A phenylalanine on the surface of a helix stands out at this site, because most of its neighbors are polar or charged, with arginines prominent among them. Which protein does it belong to? It is part of a LuxR family transcriptional regulator from Mesorhizobium, and the sequence here may be one domain of it. The binder is a nanobody.

Target sequence: MAGLALTERLMTLTAPPPTATVRLTARERDSLALVAEGKTDWEISVILGIAEATVRFHVDNARRMLGAVNRAQAVARLVNQRLI

Starting binder sequence: DVQLVESGGGLVQAGGSLRVSCAASGRTLSTYTMGWFRQAPGKEREFVAAIRWSDGTTYYADSVKGRFTISRDSAKNTVYLQMNSLKPEDTAVYYCAATLAPFPGVIADEDSYRYWGQGTQVTVSS

The predicted pose of the binder on its target:
């Protein structure tokens, strides 16, 4: 249910491909993808079967790896990189 | 970016010992936890052991406690897994991995690891 299938469903918005690849873990990618779907950290924790604090940890790490200053920017960058 | 290269795998008789190594390059490991996972044919990959680079804290799967020891050498950017009292059930490809995961609850979760080596085969004959 979770994992790469969720991230593939979010690969639809247009952007020029970046030349550098940001390496996210499967947890980071899945957590941030669910943020992009409008899920709360609690909802994500239930979907993924992990603690809510662990969700926040993964979202924050994904944000840092994407160079984003907040979650909204992280989602935007995730979407842009995935459309190439 | 971090690159991980495992070495030291091979064939060993049950009851024997083997040490596998994971050399890291690309950046410093000071904020990382380094882990070993293994995958036997037809089975899901499973956690074996991990070491937090900053303070040397170690974690072990119950199946290897008392037999395996994980350690690090900061000068060589290398993690070791000393495997003693080997059993045929320990036969697997052993993968080195790295994560920025300070929580004990994520240490055994392979999906939380960012960088992976290509693996080294360990075969334990009966």
């Amino acid at each position: 249910m979770a994992g790469l299938a969720l991230t593939e469903r979010l690969m639809t918005l247009t952007a020029p491909p970046p030349t550098a690849t940001v390496r996210l873990t499967a947890r980071e990618r899945d957590s941030l993808a669910l943020v992009a779907e409008g899920k709360t950290d609690w909802e994500i924790s239930v979907i993924l079967g992990i603690a809510e604090a662990t969700v926040r940890f993964h979202v924050d790490n994904a944000r840092r790896m994407l160079g984003a200053v907040n979650r909204a920017q992280a989602v935007a960058r995730l979407v842009n990189q995935r459309l190439i | 970016d971090v690159q991980l290269v495992e070495s030291g795998g091979g064939l060993v008789q049950a009851g024997g010992s083997l040490r596998v190594s994971c050399a890291a390059s690309g950046r410093t490991l000071s904020t990382y936890t380094m882990g070993w996972f293994r995958q036997a044919p037809g089975k899901e990959r499973e956690f074996v052991a991990a070491i937090r680079w900053s303070d040397g804290t170690t974690y072990y799967a119950d199946s290897v406690k008392g037999r395996f020891t994980i350690s690090r050498d900061s000068a060589k950017n290398t993690v070791y897994l000393q495997m003693n009292s080997l059993k045929p059930e320990d036969t697997a490809v052993y993968y080195c991995a790295a994560t920025l995961a300070p929580f004990p609850g994520v240490i055994a979760d392979e999906d939380s690891y960012r960088y992976w080596g290509q693996g080294t085969q360990v075969t334990v004959s009966s």

How should the outcomes be read? All of the structures and binding effects described here are computed predictions; none has been measured.

What does the starting model show? The phenylalanine is the target's Phe57, and the binder reaches it with Pro102 and Phe103, two residues of its long CDR3 loop. Phe103 also packs against the target's Thr54. Further along the loop, the binder's Asp109 forms a salt bridge with the target's Arg27, and Asp111 packs on Ala26 and Arg27 while its backbone hydrogen-bonds to the backbone of both. The binder's Arg114 pairs with Glu28, packs on Arg23, Thr25 and Met65, and hydrogen-bonds through its side chain to the backbone of Arg23. Tyr115 rests on Arg23. Each round below tests replacements in the parent, meaning the best-ranked design so far.

## Round 1: CDR1 positions 29 and 34

Indicate whether Leu29 to Val with Met34 to Ile raises, lowers, or preserves binding to the target.

Prediction: Raises it. The variant ranks better and becomes the parent. Neither CDR1 residue touches the target before or after, so direct contact does not explain the gain. The model does show the binder's Val106, in CDR3, now packing on Thr54, but whether that drives the result is unclear.

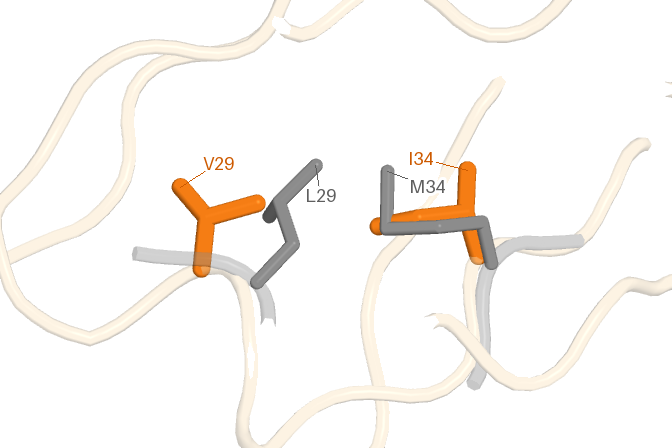
Leu29 to Val and Met34 to Ile, with old side chains in gray and new ones in orange; target residues are blue in these close-ups, but none lies near enough to be drawn here. Dashes in these pictures mark polar contacts in a single prediction; only those that persist from model to model count as bonds in the text.

## Round 2: CDR3 position 113

Might the Tyr113 to Ala variant be expected to bind the target more poorly?

Prediction: Yes, much poorer binding is expected, and the parent stays. Tyr113 makes only slight contact with the target's Thr25, and Ala113 does the same. What disappears is the packing of Val106 on Thr54. A plausible inference is that the large aromatic ring helps hold the loop in shape, a job alanine is too small to do.

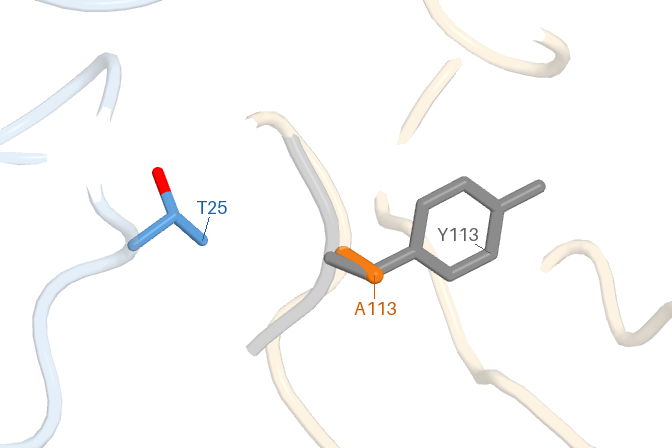
Tyr113 to Ala, shown beside the target's Thr25.

## Round 3: positions 100, 111, 112 and 113

Please excuse the basic question, but what does combining Leu100 to Ala, Asp111 to Ser, Ser112 to Asn and Tyr113 to Arg do to affinity for the target?

Prediction: Reduces it, by a large margin, so the parent is kept. In the parent, Leu100 lightly meets Phe57 and Asn61, Ser112 lies near Thr25, Arg27 and His58, and Asp111 holds Ala26 and Arg27. The variant's own placement is too uncertain to say which contacts survive. One inference is that Arg113 adds positive charge to a site already rich in arginine, but four changes arrive together and none can be singled out.

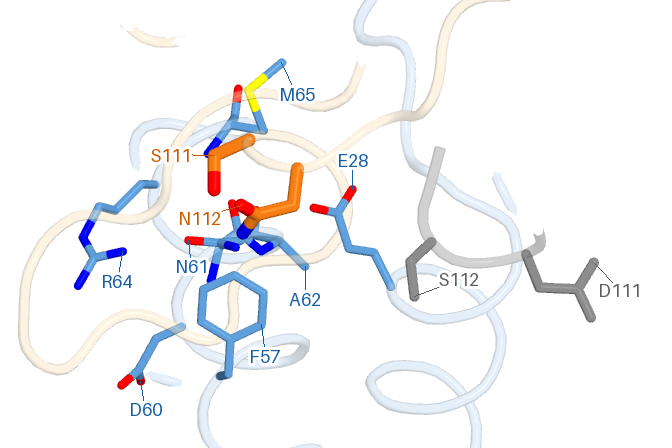
Asp111 to Ser and Ser112 to Asn, laid onto the earlier design's pose near the target's Glu28, Phe57, Asn61 and Met65.

## Round 4: positions 100 and 109

Indicate whether Leu100 to Pro with Asp109 to Leu raises, lowers, or preserves binding to the target.

Prediction: Lowers it, and sharply; the parent is unchanged. Asp109 is the parent's salt-bridge partner for Arg27. Leucine has no charge, so it cannot form that pair, which is a likely part of the loss. The modelled position of the variant is unreliable, though, and the proline replacement at 100 may share the blame.

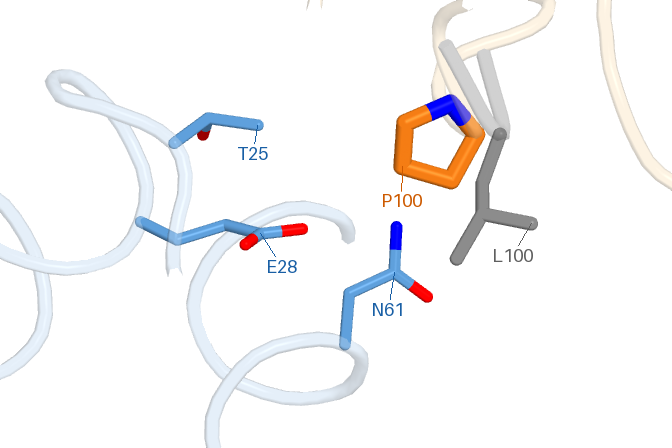
Leu100 to Pro, with the target's Thr25, Glu28 and Asn61.

## Round 5: positions 100 and 109 again

Might the variant with Leu100 to Phe and Asp109 to Glu be expected to bind the target more poorly?

Prediction: Yes, far more poorly, and the parent stands. This happens even though Glu109 keeps the salt bridge with Arg27 and Phe100 lightly touches Arg64 as well as Phe57 and Asn61. Elsewhere, Ala101 loses its packing on Phe57 and Val106 loses Thr54. Both new side chains are larger than the old ones, so crowding may shift the loop; the pair does not reveal which one matters more.

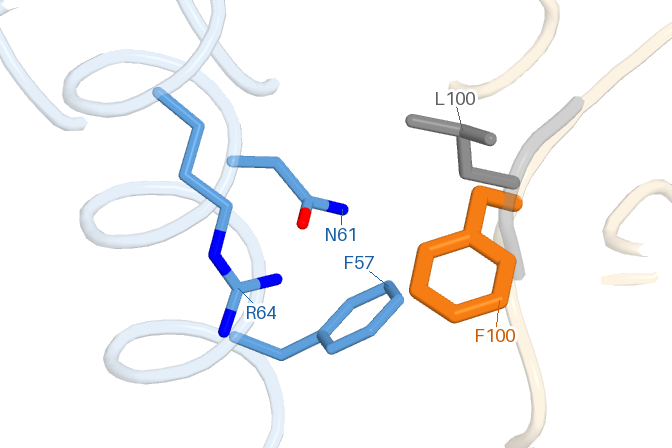
Leu100 to Phe, with the target's Phe57, Asn61 and Arg64.

## Round 6: positions 55, 100, 102 and 112

Please excuse the basic question, but what does the set Asp55 to Gly, Leu100 to Pro, Pro102 to Ala and Ser112 to Asn do to affinity for the target?

Prediction: Reduces it greatly, so the parent remains. Asp55, in CDR2, has no target contact in either version. Pro100 lightly touches Thr25, Glu28, Phe57 and Asn61, and Asn112 gains a hydrogen bond to His58. Against that, Ala102 no longer reaches Phe57, and Val106 leaves Thr54. The contacts do not settle which replacement is responsible, but the new hydrogen bond evidently does not rescue the set.

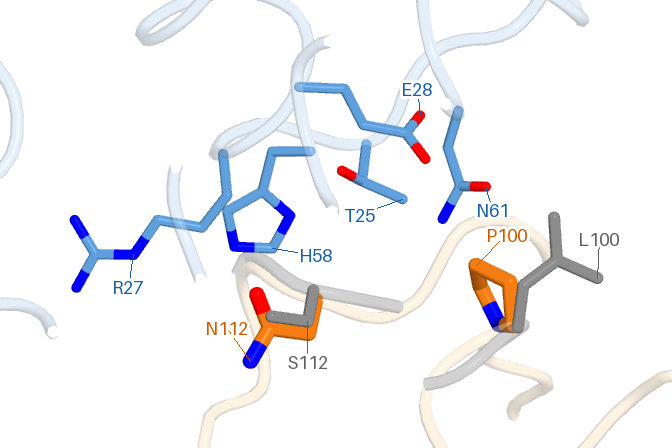
Leu100 to Pro and Ser112 to Asn, with the target's Thr25, Arg27, Glu28, His58 and Asn61.

## Round 7: positions 34, 100, 102 and 108

Indicate whether Ile34 to Val, Leu100 to Pro, Pro102 to Asn and Ala108 to Ser together raise, lower, or preserve binding to the target.

Prediction: Preserve it. The variant ranks about level with the parent, which is therefore retained. Pro100 makes light contact with Glu28, Phe57 and Asn61. Asn102 gives up the packing on Phe57 that Pro102 provides, while positions 34 and 108 stay clear of the target throughout. The inference is that the contact from position 102 is dispensable, at least in this company.

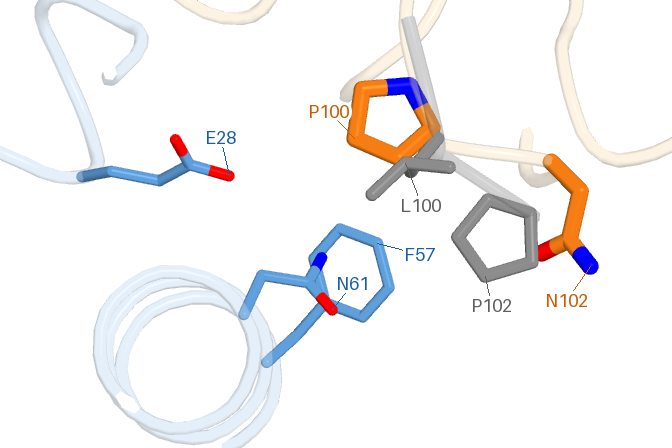
Leu100 to Pro and Pro102 to Asn, with the target's Glu28, Phe57 and Asn61.

## Round 8: position 112

Might the Ser112 to Phe variant be expected to bind the target more poorly?

Prediction: Yes, much more poorly, and the parent is not replaced. Ser112 is a small residue in light contact with Thr25, Arg27 and His58. Phenylalanine is far bulkier, and probably does not fit in so tight a space. The model cannot place the variant dependably, so its new contacts remain unknown, but the replacement is tested alone and the predicted loss belongs to it.

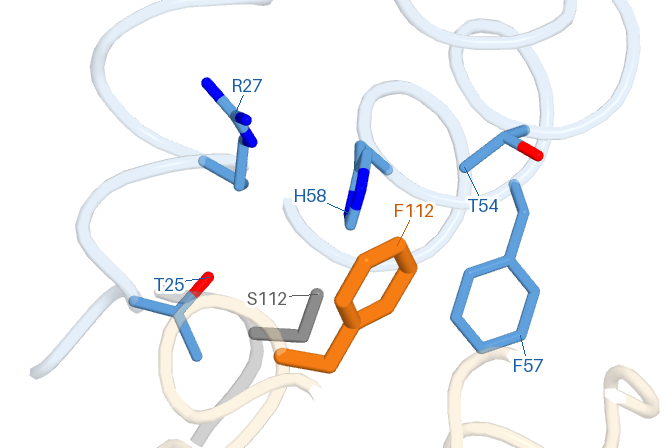
Ser112 to Phe, with the target's Thr25, Arg27, Thr54, Phe57 and His58.

## Round 9: positions 106 and 107

Please excuse the basic question, but what does Val106 to Glu with Ile107 to Val do to affinity for the target?

Prediction: Reduces it heavily; the parent holds. On paper the contacts look good: Glu106 still packs on Thr54 and adds a hydrogen bond to His58, and Phe103 also gains packing on Thr54. Ala101, however, loses Phe57. Position 107 has no target contact either way. Putting a charged side chain where a nonpolar one sat may cost more than the hydrogen bond returns, though this is only an inference.

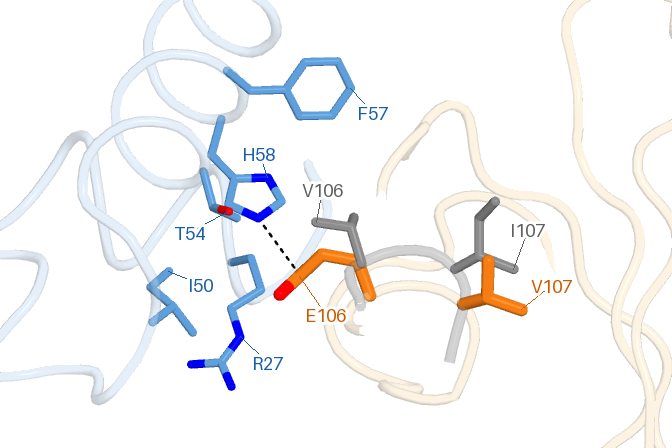
Val106 to Glu and Ile107 to Val, with the target's Thr54, Phe57 and His58 among the residues drawn.

## Round 10: positions 102 and 106

Indicate whether Pro102 to Phe with Val106 to Ser raises, lowers, or preserves binding to the target.

Prediction: Lowers it, again by a wide margin, and the parent carries on. Phe102 still packs on Phe57, so an aromatic pairing there is not enough. Ser106 has only a faint contact with Thr54, and Ala101 comes away from Phe57. Serine is smaller and more polar than valine, which may weaken that part of the interface, but the two replacements are not separated.

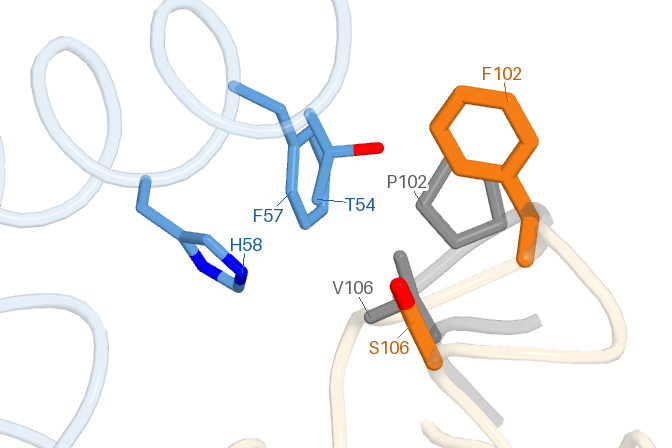
Pro102 to Phe and Val106 to Ser, with the target's Thr54, Phe57 and His58.

## Round 11: positions 102 and 114

Might the variant with Pro102 to Phe and Arg114 to Leu be expected to bind the target more poorly?

Prediction: Yes, far poorer binding is expected, and the parent stays in place. Arg114 is the parent's busiest contact residue, engaging Arg23, Thr25, Glu28 and Met65. Leucine is uncharged and cannot pair with Glu28, a likely reason for some of the loss. The variant's pose is doubtful, and Phe102 may contribute too.

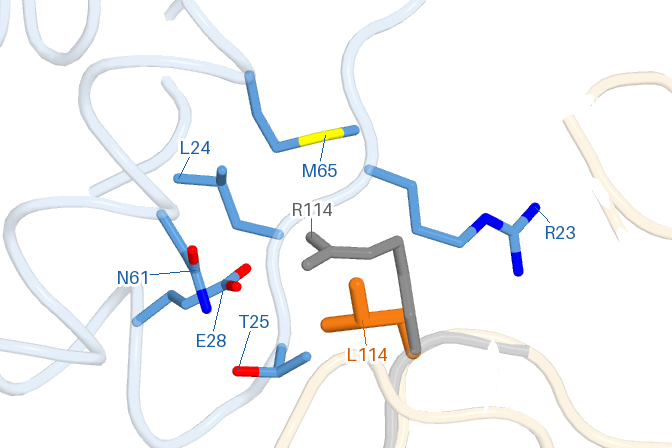
Arg114 to Leu, laid onto the earlier design's pose, with the target's Arg23, Thr25, Glu28 and Met65 among the residues drawn.

## Round 12: position 114 alone

Please excuse the basic question, but what does Arg114 to Tyr do to affinity for the target?

Prediction: Reduces it severely, leaving the parent as it was. With nothing else changed, the predicted loss can be assigned to this position. Tyrosine is large and can hydrogen-bond, but it lacks the positive charge that arginine offers Glu28, which plausibly explains the drop. Where the tyrosine actually settles is not clear from the model.

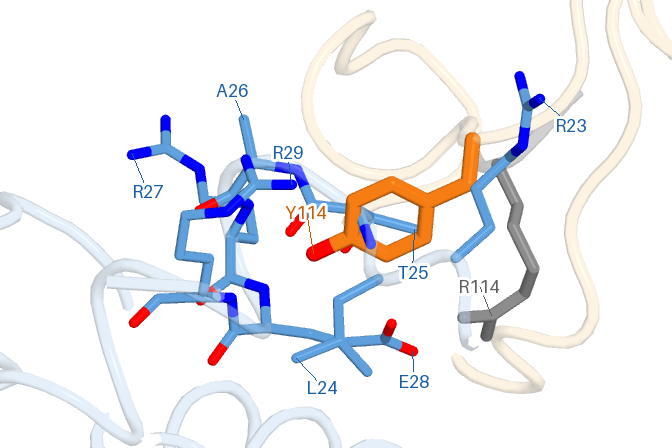
Arg114 to Tyr, laid onto the earlier design's pose, with the target's Arg23, Thr25, Arg27 and Glu28 among the residues drawn.

## Round 13: position 101

Indicate whether Ala101 to Trp raises, lowers, or preserves binding to the target.

Prediction: Lowers it, by a large amount, and the parent is kept. Ala101 is small and packs on Phe57. Tryptophan might seem a natural partner for an aromatic residue, but its size is probably too much for the space alanine occupies. No trustworthy pose shows where it goes instead.

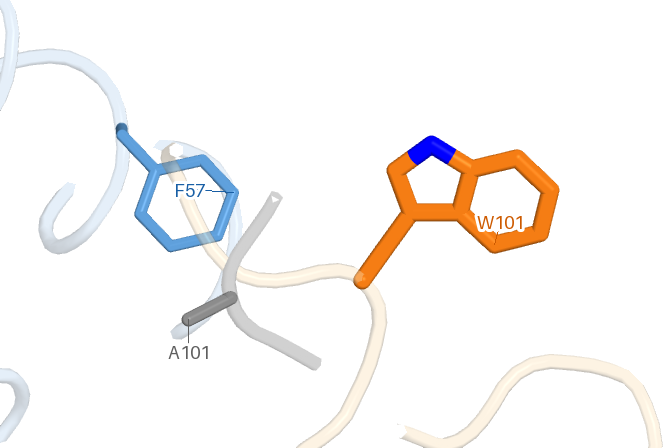
Ala101 to Trp, laid onto the earlier design's pose beside the target's Phe57.

## Round 14: positions 103, 112, 113 and 114

Might the variant with Phe103 to Leu, Ser112 to Ile, Tyr113 to Thr and Arg114 to Met be expected to bind the target more poorly?

Prediction: Yes, much more poorly, so the parent is untouched. The parent uses Phe103 on Phe57, Arg114 on Glu28 and its surroundings, and lighter touches from Ser112 and Tyr113. Methionine, like leucine and tyrosine, cannot supply arginine's charge, a probable factor. The share due to each replacement is unknown, and the variant's contacts cannot be read with confidence.

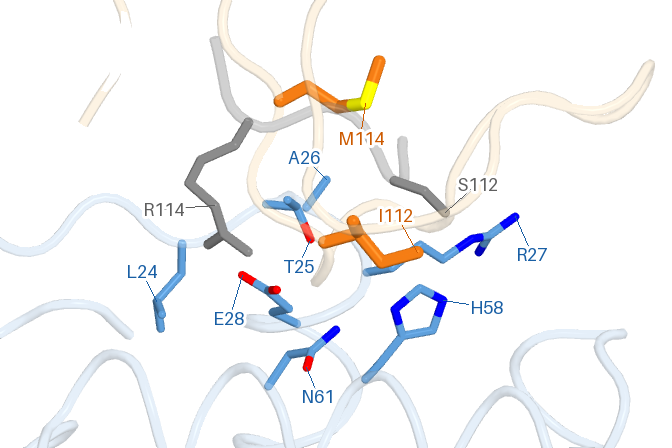
Ser112 to Ile and Arg114 to Met, laid onto the earlier design's pose, with the target's Thr25, Arg27, Glu28 and His58 among the residues drawn.

## Round 15: positions 109, 111, 114 and 115

Please excuse the basic question, but what do Asp109 to Glu, Asp111 to Val, Arg114 to Glu and Tyr115 to Glu together do to affinity for the target?

Prediction: Reduce it drastically, and the parent survives. The set alters the residues that meet Arg23, Ala26, Arg27 and Glu28. Glu114 would bring negative charge toward the target's own Glu28, where repulsion is the likely result. The pose is uncertain, and the four effects cannot be disentangled.

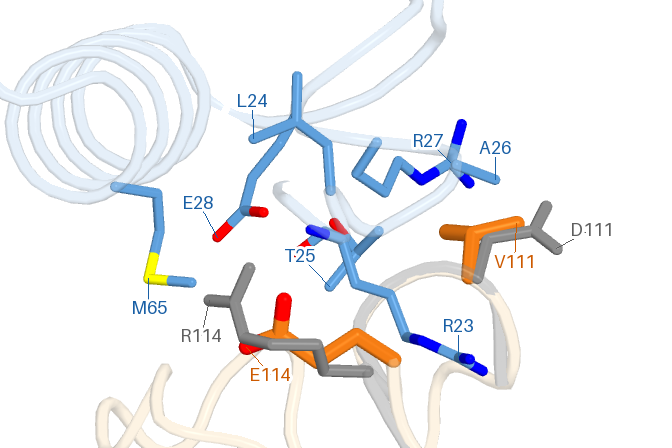
Asp111 to Val and Arg114 to Glu, laid onto the earlier design's pose, with the target's Arg23, Ala26, Arg27 and Glu28 among the residues drawn.

## Round 16: position 102 alone

Indicate whether Pro102 to Asp raises, lowers, or preserves binding to the target.

Prediction: Raises it. The variant ranks better and becomes the new parent, although Asp102 has no steady target contact and the packing of Pro102 on Phe57 is gone. The contacts therefore do not explain the gain. A tentative inference is that a negative charge is welcome near a surface rich in arginine, even without a defined partner.

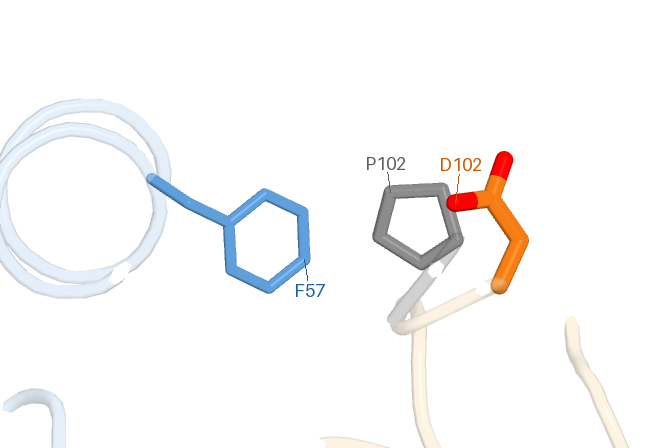
Pro102 to Asp, shown near the target's Phe57.

## Round 17: positions 52, 55, 107 and 111

Might the variant with Arg52 to Lys, Asp55 to Gly, Ile107 to Val and Asp111 to Leu be expected to bind the target more poorly?

Prediction: No; it should bind better, and it takes over as the parent. Positions 52 and 55 in CDR2, and 107 in CDR3, have no steady target contact before or after. Leu111 keeps both the packing on Ala26 and Arg27 and the backbone hydrogen bonds to them. Since the backbone makes those bonds, the side chain can plausibly change without breaking them. Which of the four replacements brings the improvement is not resolved.

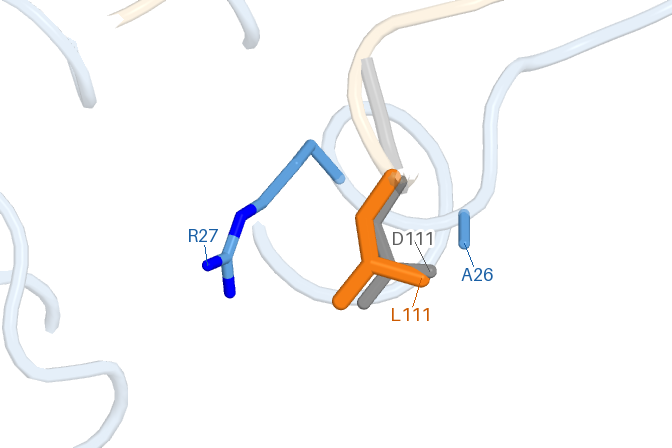
Asp111 to Leu, with the target's Ala26 and Arg27.

## The final design

Which design ranks best overall? It is the round 17 variant, predicted to bind far better than the start. It carries Val29, Ile34, Lys52, Gly55, Asp102, Val107 and Leu111.

Final binder sequence: DVQLVESGGGLVQAGGSLRVSCAASGRTVSTYTIGWFRQAPGKEREFVAAIKWSGGTTYYADSVKGRFTISRDSAKNTVYLQMNSLKPEDTAVYYCAATLADFPGVVADELSYRYWGQGTQVTVSS

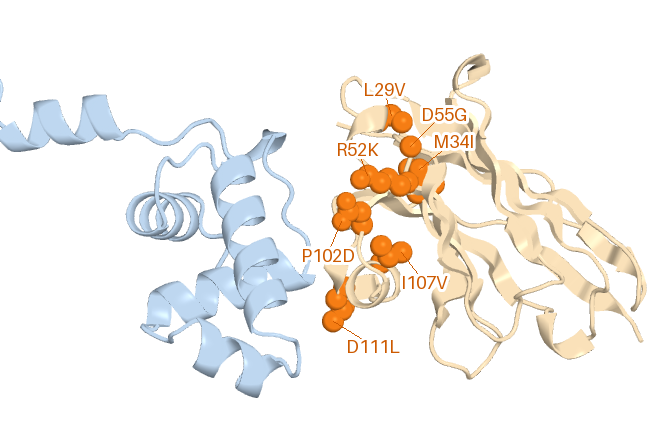
The whole final complex, with the target in pale blue, the binder in pale orange, and the side chains that differ from the start as orange spheres.

## What does this target want from a binder?

The predictions favor a CDR3 that matches the target's charges and fits closely around them. Position 114 wants arginine, to face Glu28 and reach Arg23, Thr25 and Met65; tyrosine alone fails there, and leucine, methionine and glutamate fail in combinations. Position 109 is best left as aspartate, opposite Arg27. Glutamate can keep that salt bridge, yet both sets containing it rank far worse.

Position 111 holds Ala26 and Arg27 through its backbone, and leucine is compatible with that, though its own benefit is unproven. Tyr115, packed on Arg23, is best kept, with the caution that it is tested only once, in a set of four.

Around Phe57, the predictions favor restraint. Position 101 wants a small residue such as alanine, not tryptophan. Position 102 needs no contact at all, and aspartate is the one replacement there shown to help by itself. Position 112 suits small serine and rejects phenylalanine, while position 113 needs its tyrosine more than its faint contact suggests. At 106, valine is the safer choice, since both sets that replace it with a polar or charged residue do badly.

What should be avoided? Mainly bulk in tight places, loss of the charge at 114, and trust in a single new hydrogen bond to His58, which twice accompanies a much poorer predicted result.